# Editing a nanobody against a bacterial cupin domain protein

A tryptophan on a β-strand marks this site on the target, a bacterial cupin domain-containing protein. Together with nearby phenylalanines and a methionine, it forms a hydrophobic patch bordered by polar and charged residues.

Target sequence: MRLEPRRPSTKGPANMFTGDVWFEVIAAPQPAPSRMRVNSVHFAPGARTAWHVHAVGQTVHVTEGCGLIQSRGGEVTEMRPGDTVYTPPGEWHWHGAAPDTLMTHLAMWEAPEEGAESEWGDLVTDEEYRSRT

Starting binder, a 123-residue nanobody (VHH): DVQLVESGGGLVQPGGSLRLSCAASGRTSDLFEMGWFRQAPGKEREFIGAINLVFGGPYYALSEKGRFTISRDNSKNTLYLQMNSLRPEDTAVYYCAAGERFSSGRAERFDYWGQGTLVTVSS

Computed backbone of the complex, before any changes:
Amino acid sequence: MRLEPRRPSTKGPANMFTGDVWFEVIAAPQPAPSRMRVNSVHFAPGARTAWHVHAVGQTVHVTEGCGLIQSRGGEVTEMRPGDTVYTPPGEWHWHGAAPDTLMTHLAMWEAPEEGAESEWGDLVTDEEYRSRT
Amino acid sequence: DVQLVESGGGLVQPGGSLRLSCAASGRTSDLFEMGWFRQAPGKEREFIGAINLVFGGPYYALSEKGRFTISRDNSKNTLYLQMNSLRPEDTAVYYCAAGERFSSGRAERFDYWGQGTLVTVSS
């Protein structure tokens, strides 16, 4: 067994996040057979990911605050601490904090055996972010 | 420390294709990005593109016209640059780079560099 060193928080890059987003790497893929990735991601109020998709899907588990998540073509859904959201392979989505509240979640996915782990698209505009039913 | 070793450079005719490889070794688990630069004689080093190793996915310089593709072996530590429809102006030394932070294509933000591999496109 190996005690992994603690990694510092890192600011998320501007081409993938709107607003202030910080993350820590909790787990990265080990040599085969493990392909797991886990990040803890911290969103300032109003901050969010770009539209993206994971090759083998993504699980998001909220640990703090209030989050928002939307799949392309769907409605914006609220996430609260303890909520878990799964986005299947091929489903484009974004997630982030609500306008007035920070949000922290775990993001969990797997590296596929071959090919890219994810694809990232456009930033979520303020109009999209504020959209309602 | 991380060591980067490029390979696959050489002489190719215009219109041809070439795939460069970059083998990474050492302490690679802390890397956030791996990418490709090139430097033609008498010119500044030019960013081609990179792969984000934390969130996934390649990205390219705004000037890139889709002839070059960056990929990575997921069993890992090898980065590829597939170059298609090569032109004489693509003649340059091609460098692999890696960093422990996000670069946005800025060379000073990459911590490790390979020795470079020469690509010559000439009839």
């Amino acid at each position: 067994m190996r005690l992994e060193p603690r990694r510092p928080s890192t600011k998320g890059p501007a081409n993938m996040f709107t607003g202030d987003v910080w993350f820590e790497v909790i787990a990265a893929p080990q040599p085969a057979p493990s392909r797991m990735r886990v990040n803890s991601v911290h969103f300032a109020p109003g901050a969010r990911t770009a539209w993206h998709v994971h090759a083998v899907g993504q699980t998001v588990h909220v640990t703090e605050g209030c989050g928002l998540i939307q799949s392309r073509g769907g409605e914006v859904t609220e996430m609260r601490p303890g909520d878990t959201v799964y986005t299947p392979p091929g489903e484009w989505h974004w997630h982030g904090a609500a306008p007035d509240t920070l949000m922290t979640h775990l993001a969990m996915w797997e590296a596929p055996e071959e090919g890219a782990e994810s694809e990232w698209g456009d930033l979520v505009t303020d109009e999209e972010y504020r959209s309602r039913t | 420390d991380v060591q980067l070793v490029e390979s696959g450079g050489g002489l190719v005719q215009p219109g041809g294709s070439l795939r460069l490889s970059c083998a990474a070794s050492g302490r690679t688990s802390d890397l956030f990005e791996m990418g490709w630069f090139r430097q033609a004689p008498g010119k500044e080093r030019e960013f081609i593109g990179a792969i984000n190793l934390v969130f996934g996915g390649p990205y390219y310089a705004l000037s890139e016209k889709g002839r070059f593709t960056i990929s990575r072996d997921n069993s890992k530590n090898t980065l590829y640059l597939q170059m298609n429809s090569l032109r004489p102006e693509d003649t340059a030394v091609y460098y692999c780079a890696a960093g422990e932070r996000f670069s946005s294509g800025r060379a000073e933000r990459f911590d490790y560099w390979g020795q470079g591999t020469l690509v010559t496109v000439s009839s």

Numbering runs sequentially along each chain, not by an antibody scheme. Structures and outcomes are computed rather than measured, with each effect drawn from a comparison of predicted interfaces.

At the start, the binder's CDR2 loop lies against target Trp120, Met16, Phe17 and Phe23, while CDR1 and CDR3 reach target Thr10 and Phe23.

## Step 1: Phe102→Tyr

Binder Phe102, in CDR3, rests against target Thr10, Pro13 and Phe23. With tyrosine in its place, predicted binding deteriorates sharply relative to the starting design. The variant has no reliable placement on the target, perhaps because the added hydroxyl is hard to accommodate on this largely nonpolar surface. Phe102 stays.

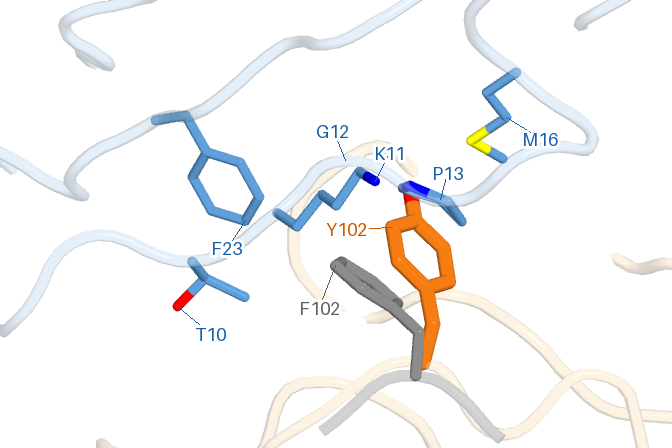
Phe102→Tyr overlaid on the earlier pose, with the old side chain gray, the new one orange and target residues, including Thr10, Pro13 and Phe23, blue. The close-ups each come from a single predicted structure, whose polar contacts are dashed; the text counts only contacts that most of the models share.

## Step 2: Phe55→Tyr and Gly57→Asn

In CDR2, Phe55 nestles among target Met16, Phe17, Phe23 and Trp120, while Gly57 grazes target Ser118. These edits likely make a much poorer binder than the best design so far. No dependable complex emerges. Burying a hydroxyl among hydrophobic residues could be costly, but the asparagine may also contribute. Neither is kept.

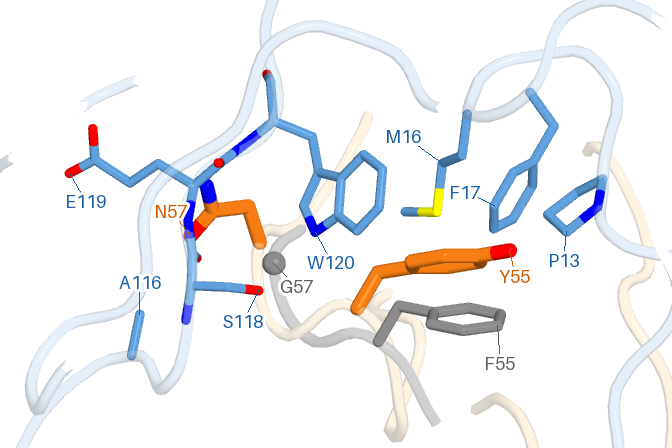
Phe55→Tyr and Gly57→Asn overlaid on the earlier pose, near target Met16, Phe17, Ser118 and Trp120.

## Step 3: Pro58→Ala and Ser104→Asp

Neither Pro58 in CDR2 nor Ser104 in CDR3 touches the target consistently. Once both are replaced, the binder is predicted to grip more tightly than the best design so far. The new residues make no lasting contact either, though binder Gly57 gains a backbone hydrogen bond to target Ser118. Removing proline may free the neighboring backbone, but this step cannot separate the edits. Both carry forward.

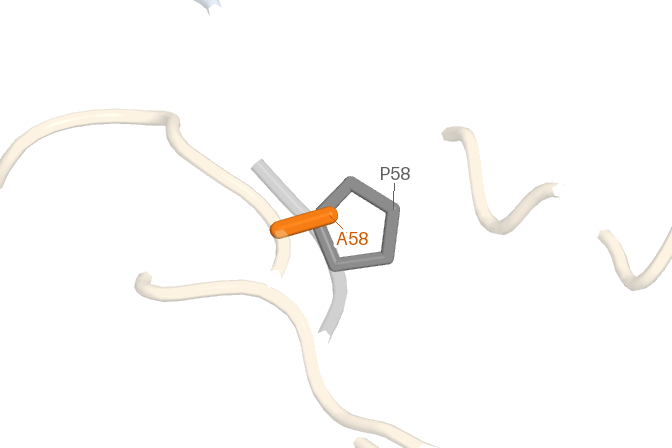
Pro58→Ala, with no target residue near enough to be drawn.

## Step 4: Phe32→Ile and Asp104→Ser

Phe32 in CDR1 leans on target Thr10, and binder Asp104 has no regular partner. This pair of edits tends to worsen modelled binding. Neither replacement holds a contact, and binder Asn52 loses its packing against target Met16. Isoleucine may lack the ring's reach, though losing the aspartate could matter too. Both edits are dropped.

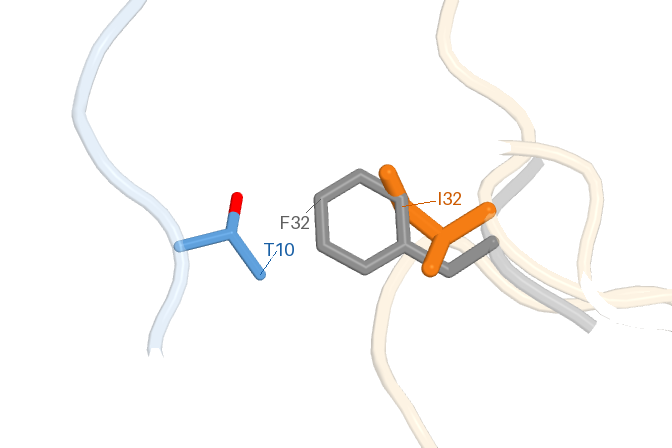
Phe32→Ile beside target Thr10.

## Step 5: Val54→Ala and Gly56→Arg

In CDR2, Val54 touches target Phe23, and the Gly56 backbone hydrogen-bonds to target Ser118. Relative to the best design so far, predicted binding deteriorates greatly, and the binder's position becomes uncertain. Alanine may give up hydrophobic packing, arginine may crowd the loop, or both. Neither is retained.

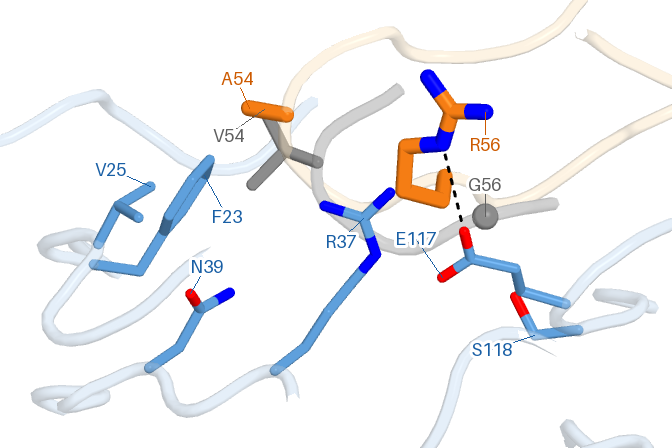
Val54→Ala and Gly56→Arg with target Phe23, Arg37, Glu117 and Ser118.

## Step 6: Leu53→Phe and Val54→Pro

Leu53 in CDR2 makes a backbone hydrogen bond to target Arg37, while its neighbor Val54 sits on target Phe23. The two edits give what is predicted to be a better binder than the best design so far.

Both contacts survive, and the Pro54 backbone adds a hydrogen bond to target Asn39. Binder Gly56 now pairs with the backbone of target Glu117 and Ser118, although binder Gly57 loses its bond to Ser118. Binder Ile51 meets target Ala116, and framework Arg72 no longer lies near the similarly charged target Arg37. Proline may hold the loop in a shape suited to backbone pairing, but the credit belongs to the pair. Both carry forward.

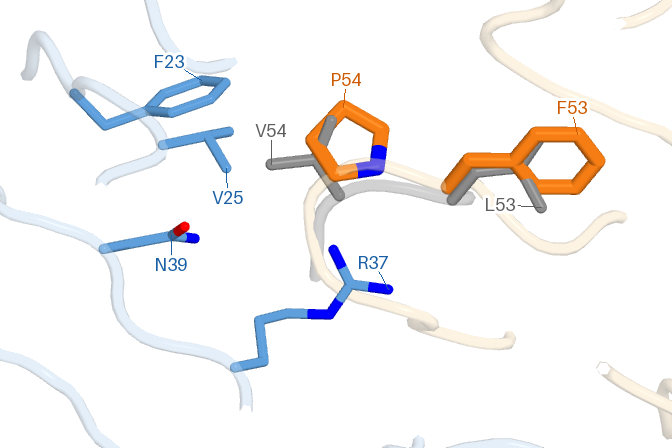
Leu53→Phe and Val54→Pro with target Phe23, Val25, Arg37 and Asn39.

## Step 7: Gly57→Glu

Gly57 in CDR2 only brushes target Ser118 and Trp120. Once it becomes glutamate, the binder is expected to grip more loosely than the best design so far. Glu57 hydrogen-bonds to target Asn15 and lies against Met16 and Trp120. However, binder Ile51 and Asn52 lose their packing, and binder Ala58 loses a backbone bond it has by now formed with target Ser118. The side chain seems to gain contacts at its neighbors' expense. Glycine stays.

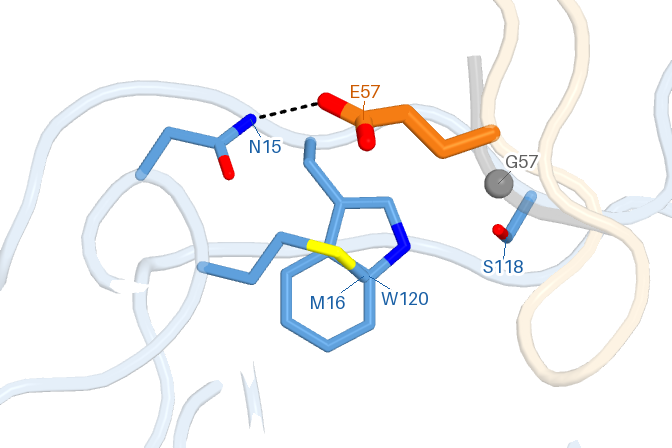
Gly57→Glu with target Asn15, Met16, Ser118 and Trp120.

## Step 8: Ala58→Pro

Ala58 in CDR2 bonds backbone to backbone with target Ser118 and Trp120. Consider the return to proline, which worsens predicted binding severely. Pro58 merely skims the target, and binder Ile51, Tyr60 and Ser71 lose their packing against target Ala116, Glu119 and Gly115, respectively. Proline has no amide hydrogen to donate and restricts the backbone, so it probably interrupts the strand-like pairing. Alanine stays.

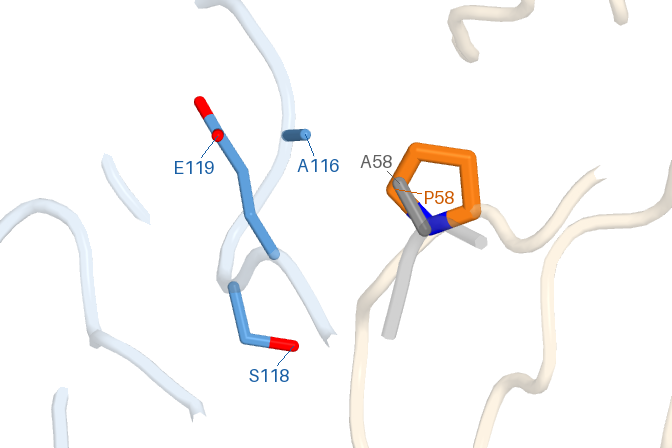
Ala58→Pro with target Ala116, Ser118 and Glu119.

## Step 9: Gly57→Phe and Phe102→Tyr

Binder Gly57 lightly touches target Ser118 and Trp120, and binder Phe102 rests on target Pro13 and Phe23. With both edits, computed binding falls far below that of the best design so far. The binder shifts: Phe57 meets target Met16 and Trp120, Tyr102 trades target Phe23 for Asn15, and Gly56 loses its backbone bond to target Glu117. Tyrosine is already unfavorable alone in step 1, so the share due to Phe57 is unclear. Neither is kept.

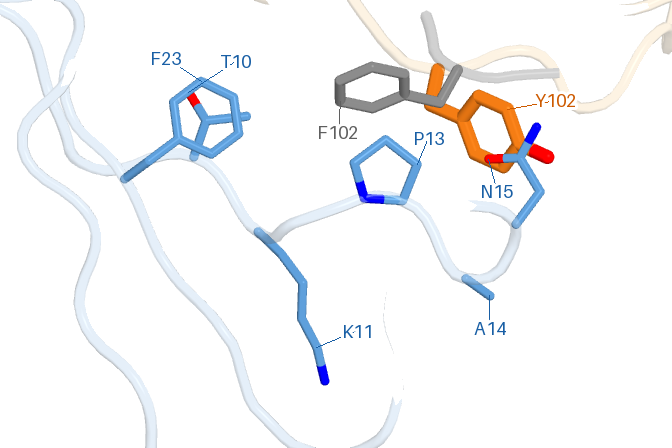
Phe102→Tyr with target Thr10, Pro13, Asn15 and Phe23.

## Step 10: Ala58→Tyr

Binder Ala58 pairs with the main chain of target Ser118 and Trp120. Tyrosine here makes a poorer predicted binder than the best design so far. Its ring lies on target Ala116, but the pairing disappears, along with packing by binder Ile51, Tyr60 and Ser71. Gains elsewhere, including a salt bridge from binder Asp30 to target Arg7, apparently fail to compensate. The bulk probably keeps the backbones apart at this position. Alanine remains.

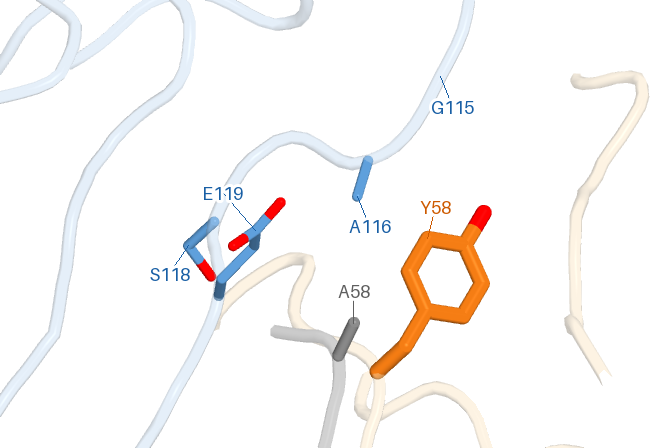
Ala58→Tyr with target Gly115, Ala116, Ser118 and Glu119.

## Step 11: Gly56→Ala

Gly56 in CDR2 hydrogen-bonds to the backbone of target Glu117 and Ser118. Once it gains a methyl group, the binder is predicted to grip about as tightly as the best design so far. Ala56 keeps the Ser118 pairing and touches target Arg37 and Glu117, but the Glu117 backbone bond goes, as does the bond from binder Phe53 to Arg37. Gains and losses appear to cancel, and glycine is retained.

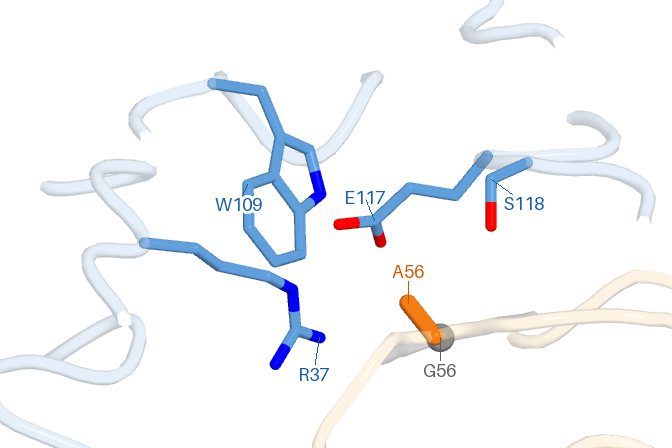
Gly56→Ala with target Arg37, Trp109, Glu117 and Ser118.

## Step 12: Gly57→Phe and Asp104→Lys

Binder Gly57 skims target Ser118 and Trp120, while binder Asp104 now rests against target Asn15. Together these edits tend to worsen modelled binding greatly. With no trustworthy pose, contacts cannot show whether the added ring or the charge reversal is responsible. Both are discarded.

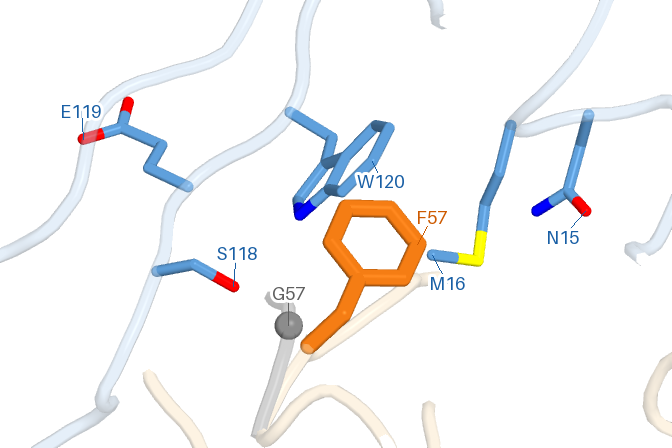
Gly57→Phe with target Asn15, Met16, Ser118 and Trp120.

## Step 13: Phe55→Ser

Phe55 in CDR2 covers the patch formed by target Met16, Phe17, Phe23 and Trp120. With serine there, predicted binding deteriorates steeply relative to the best design so far. The variant finds no convincing docking position. A small polar side chain probably leaves the hydrophobic patch unfilled, removing an anchor. The edit is dropped.

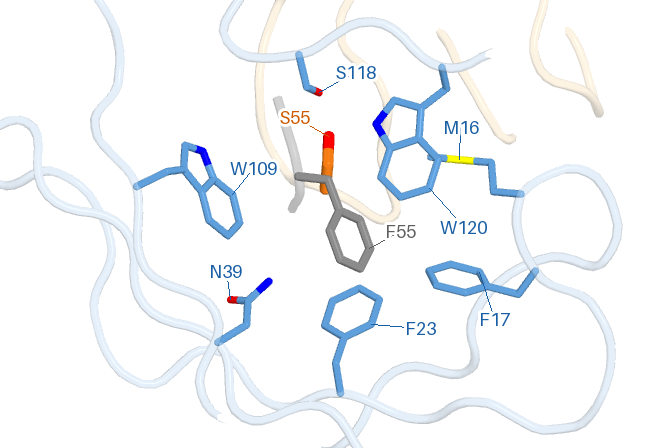
Phe55→Ser with target Met16, Phe17, Phe23 and Trp120.

## Step 14: Ala58→Pro and Asp104→Ser

Binder Ala58 pairs with the backbone of target Ser118 and Trp120, and binder Asp104 touches target Asn15. Restoring both starting residues is expected to give a far poorer binder than the best design so far. Pro58 contacts target Ala116 without the backbone bonds, Ser104 holds no contact, and binder Ile51 and Tyr60 lose their packing. Step 8 suggests that proline alone could explain the drop. Neither reversal is kept.

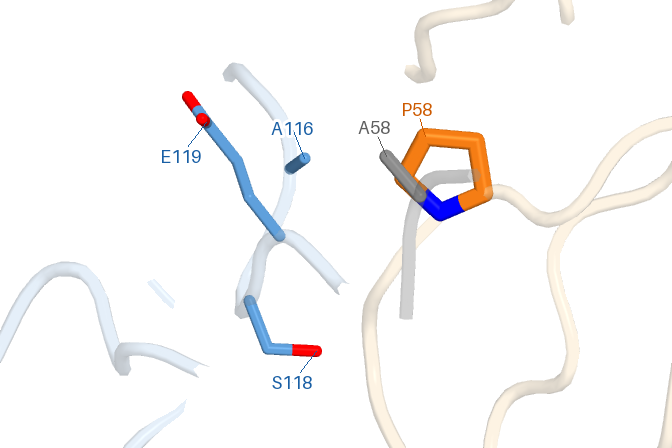
Ala58→Pro beside target Ala116, Ser118 and Glu119.

## Step 15: Pro54→Tyr and Gly56→Tyr

Binder Pro54 sits on target Phe23 and bonds to Asn39, while binder Gly56 pairs with target Glu117 and Ser118. Once both become tyrosine, the predicted grip is far looser than that of the best design so far. The complex is poorly defined. Two large rings may overcrowd or reshape the loop, though neither is tested alone. Both edits are dropped.

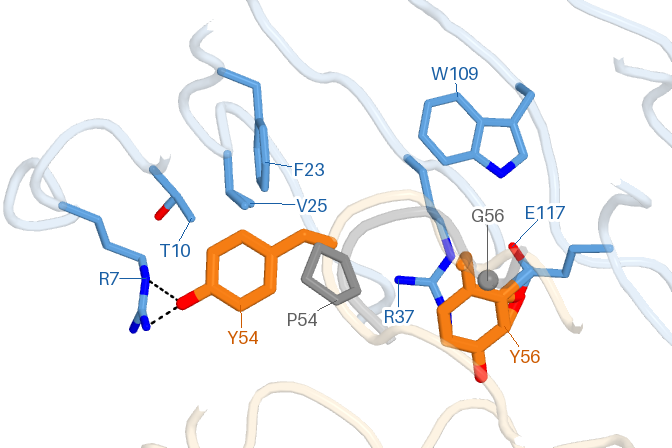
Pro54→Tyr and Gly56→Tyr with target Phe23, Arg37, Trp109 and Glu117.

## Step 16: Phe102→Trp and Asp104→Lys

In CDR3, Phe102 contacts target Pro13 and Phe23, and Asp104 contacts target Asn15. Consider this pair of edits, which worsens computed binding by a wide margin. Trp102 keeps Pro13 but exchanges Phe23 for Asn15, Lys104 finds no steady partner, and binder Arg72 again approaches target Arg37. Like tyrosine, tryptophan may fit poorly beside target Phe23, although the lysine could share the blame. Neither carries forward.

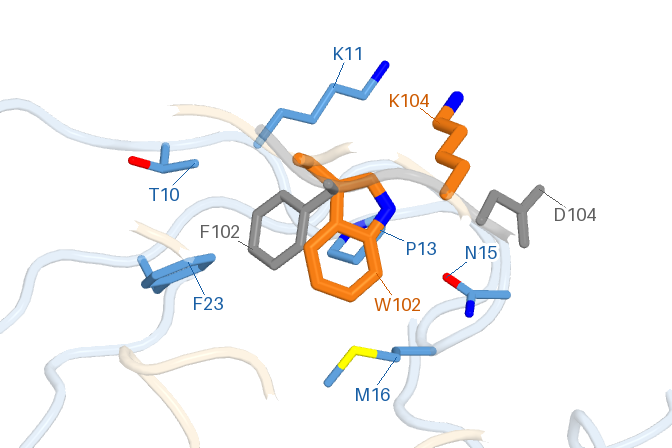
Phe102→Trp and Asp104→Lys with target Pro13, Asn15, Met16 and Phe23.

## Step 17: Phe55→Ile

Binder Phe55 lies among target Met16, Phe17, Phe23 and Trp120, with a backbone hydrogen bond to Ser118. With isoleucine, predicted binding improves relative to the best design so far. Ile55 keeps the aromatic partners while giving up Met16 and the hydrogen bond. Binder Tyr59 takes up target Met16, and binder Phe102 regains target Thr10. A compact hydrophobic side chain may cover the patch while letting other residues settle closer. The edit is kept.

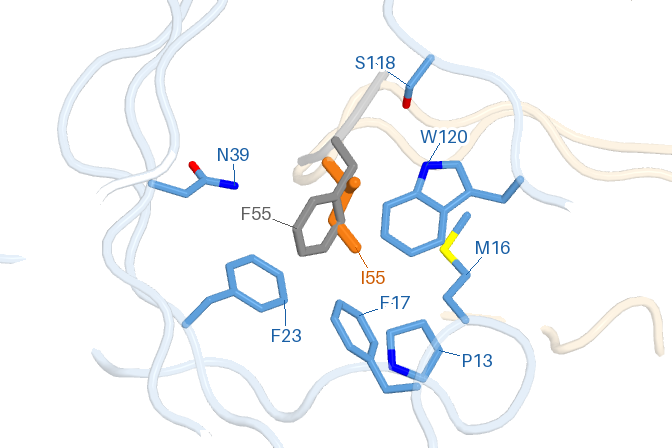
Phe55→Ile with target Met16, Phe17, Phe23 and Trp120.

## The resulting design

The best design overall comes from step 17 and carries Leu53→Phe, Val54→Pro, Phe55→Ile, Pro58→Ala and Ser104→Asp. It is predicted to bind far better than the start, with a confidently modelled interface.

Final sequence: DVQLVESGGGLVQPGGSLRLSCAASGRTSDLFEMGWFRQAPGKEREFIGAINFPIGGAYYALSEKGRFTISRDNSKNTLYLQMNSLRPEDTAVYYCAAGERFSDGRAERFDYWGQGTLVTVSS

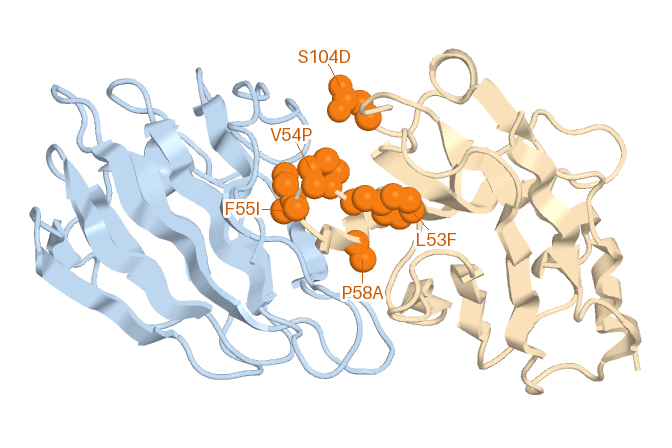
The whole final complex, with the target pale blue, the binder pale orange and side chains that differ from the start as orange spheres.

## What this target wants from a binder

The predictions favor a CDR2 that combines hydrophobic packing with backbone pairing. Binder position 55 needs a nonpolar side chain against target Phe17, Phe23 and Trp120: isoleucine outperforms phenylalanine, and serine fares far worse. Binder Phe53 and Pro54, favored as a pair, present their backbone to target Arg37 and Asn39.

Binder positions 56 to 58 do best when small, apparently so that the main chain can pair with target Glu117, Ser118 and Trp120. That means glycine or alanine at 56, glycine at 57 and alanine at 58. The framework extends this contact, with binder Tyr60 against target Glu119, binder Ser71 and Arg72 at target Gly115, and a salt bridge from binder Arg19 to target Glu114.

In CDR3, the predictions favor phenylalanine at 102 against target Thr10, Pro13 and Phe23. Binder Asp104 is retained, but its own contribution is never isolated.

The clearest things to avoid in the binder are proline or a bulky ring at 58, glutamate at 57, serine at 55 and tyrosine at 102. In these models, new side-chain contacts do not make up for disrupting the backbone pairing at binder position 58.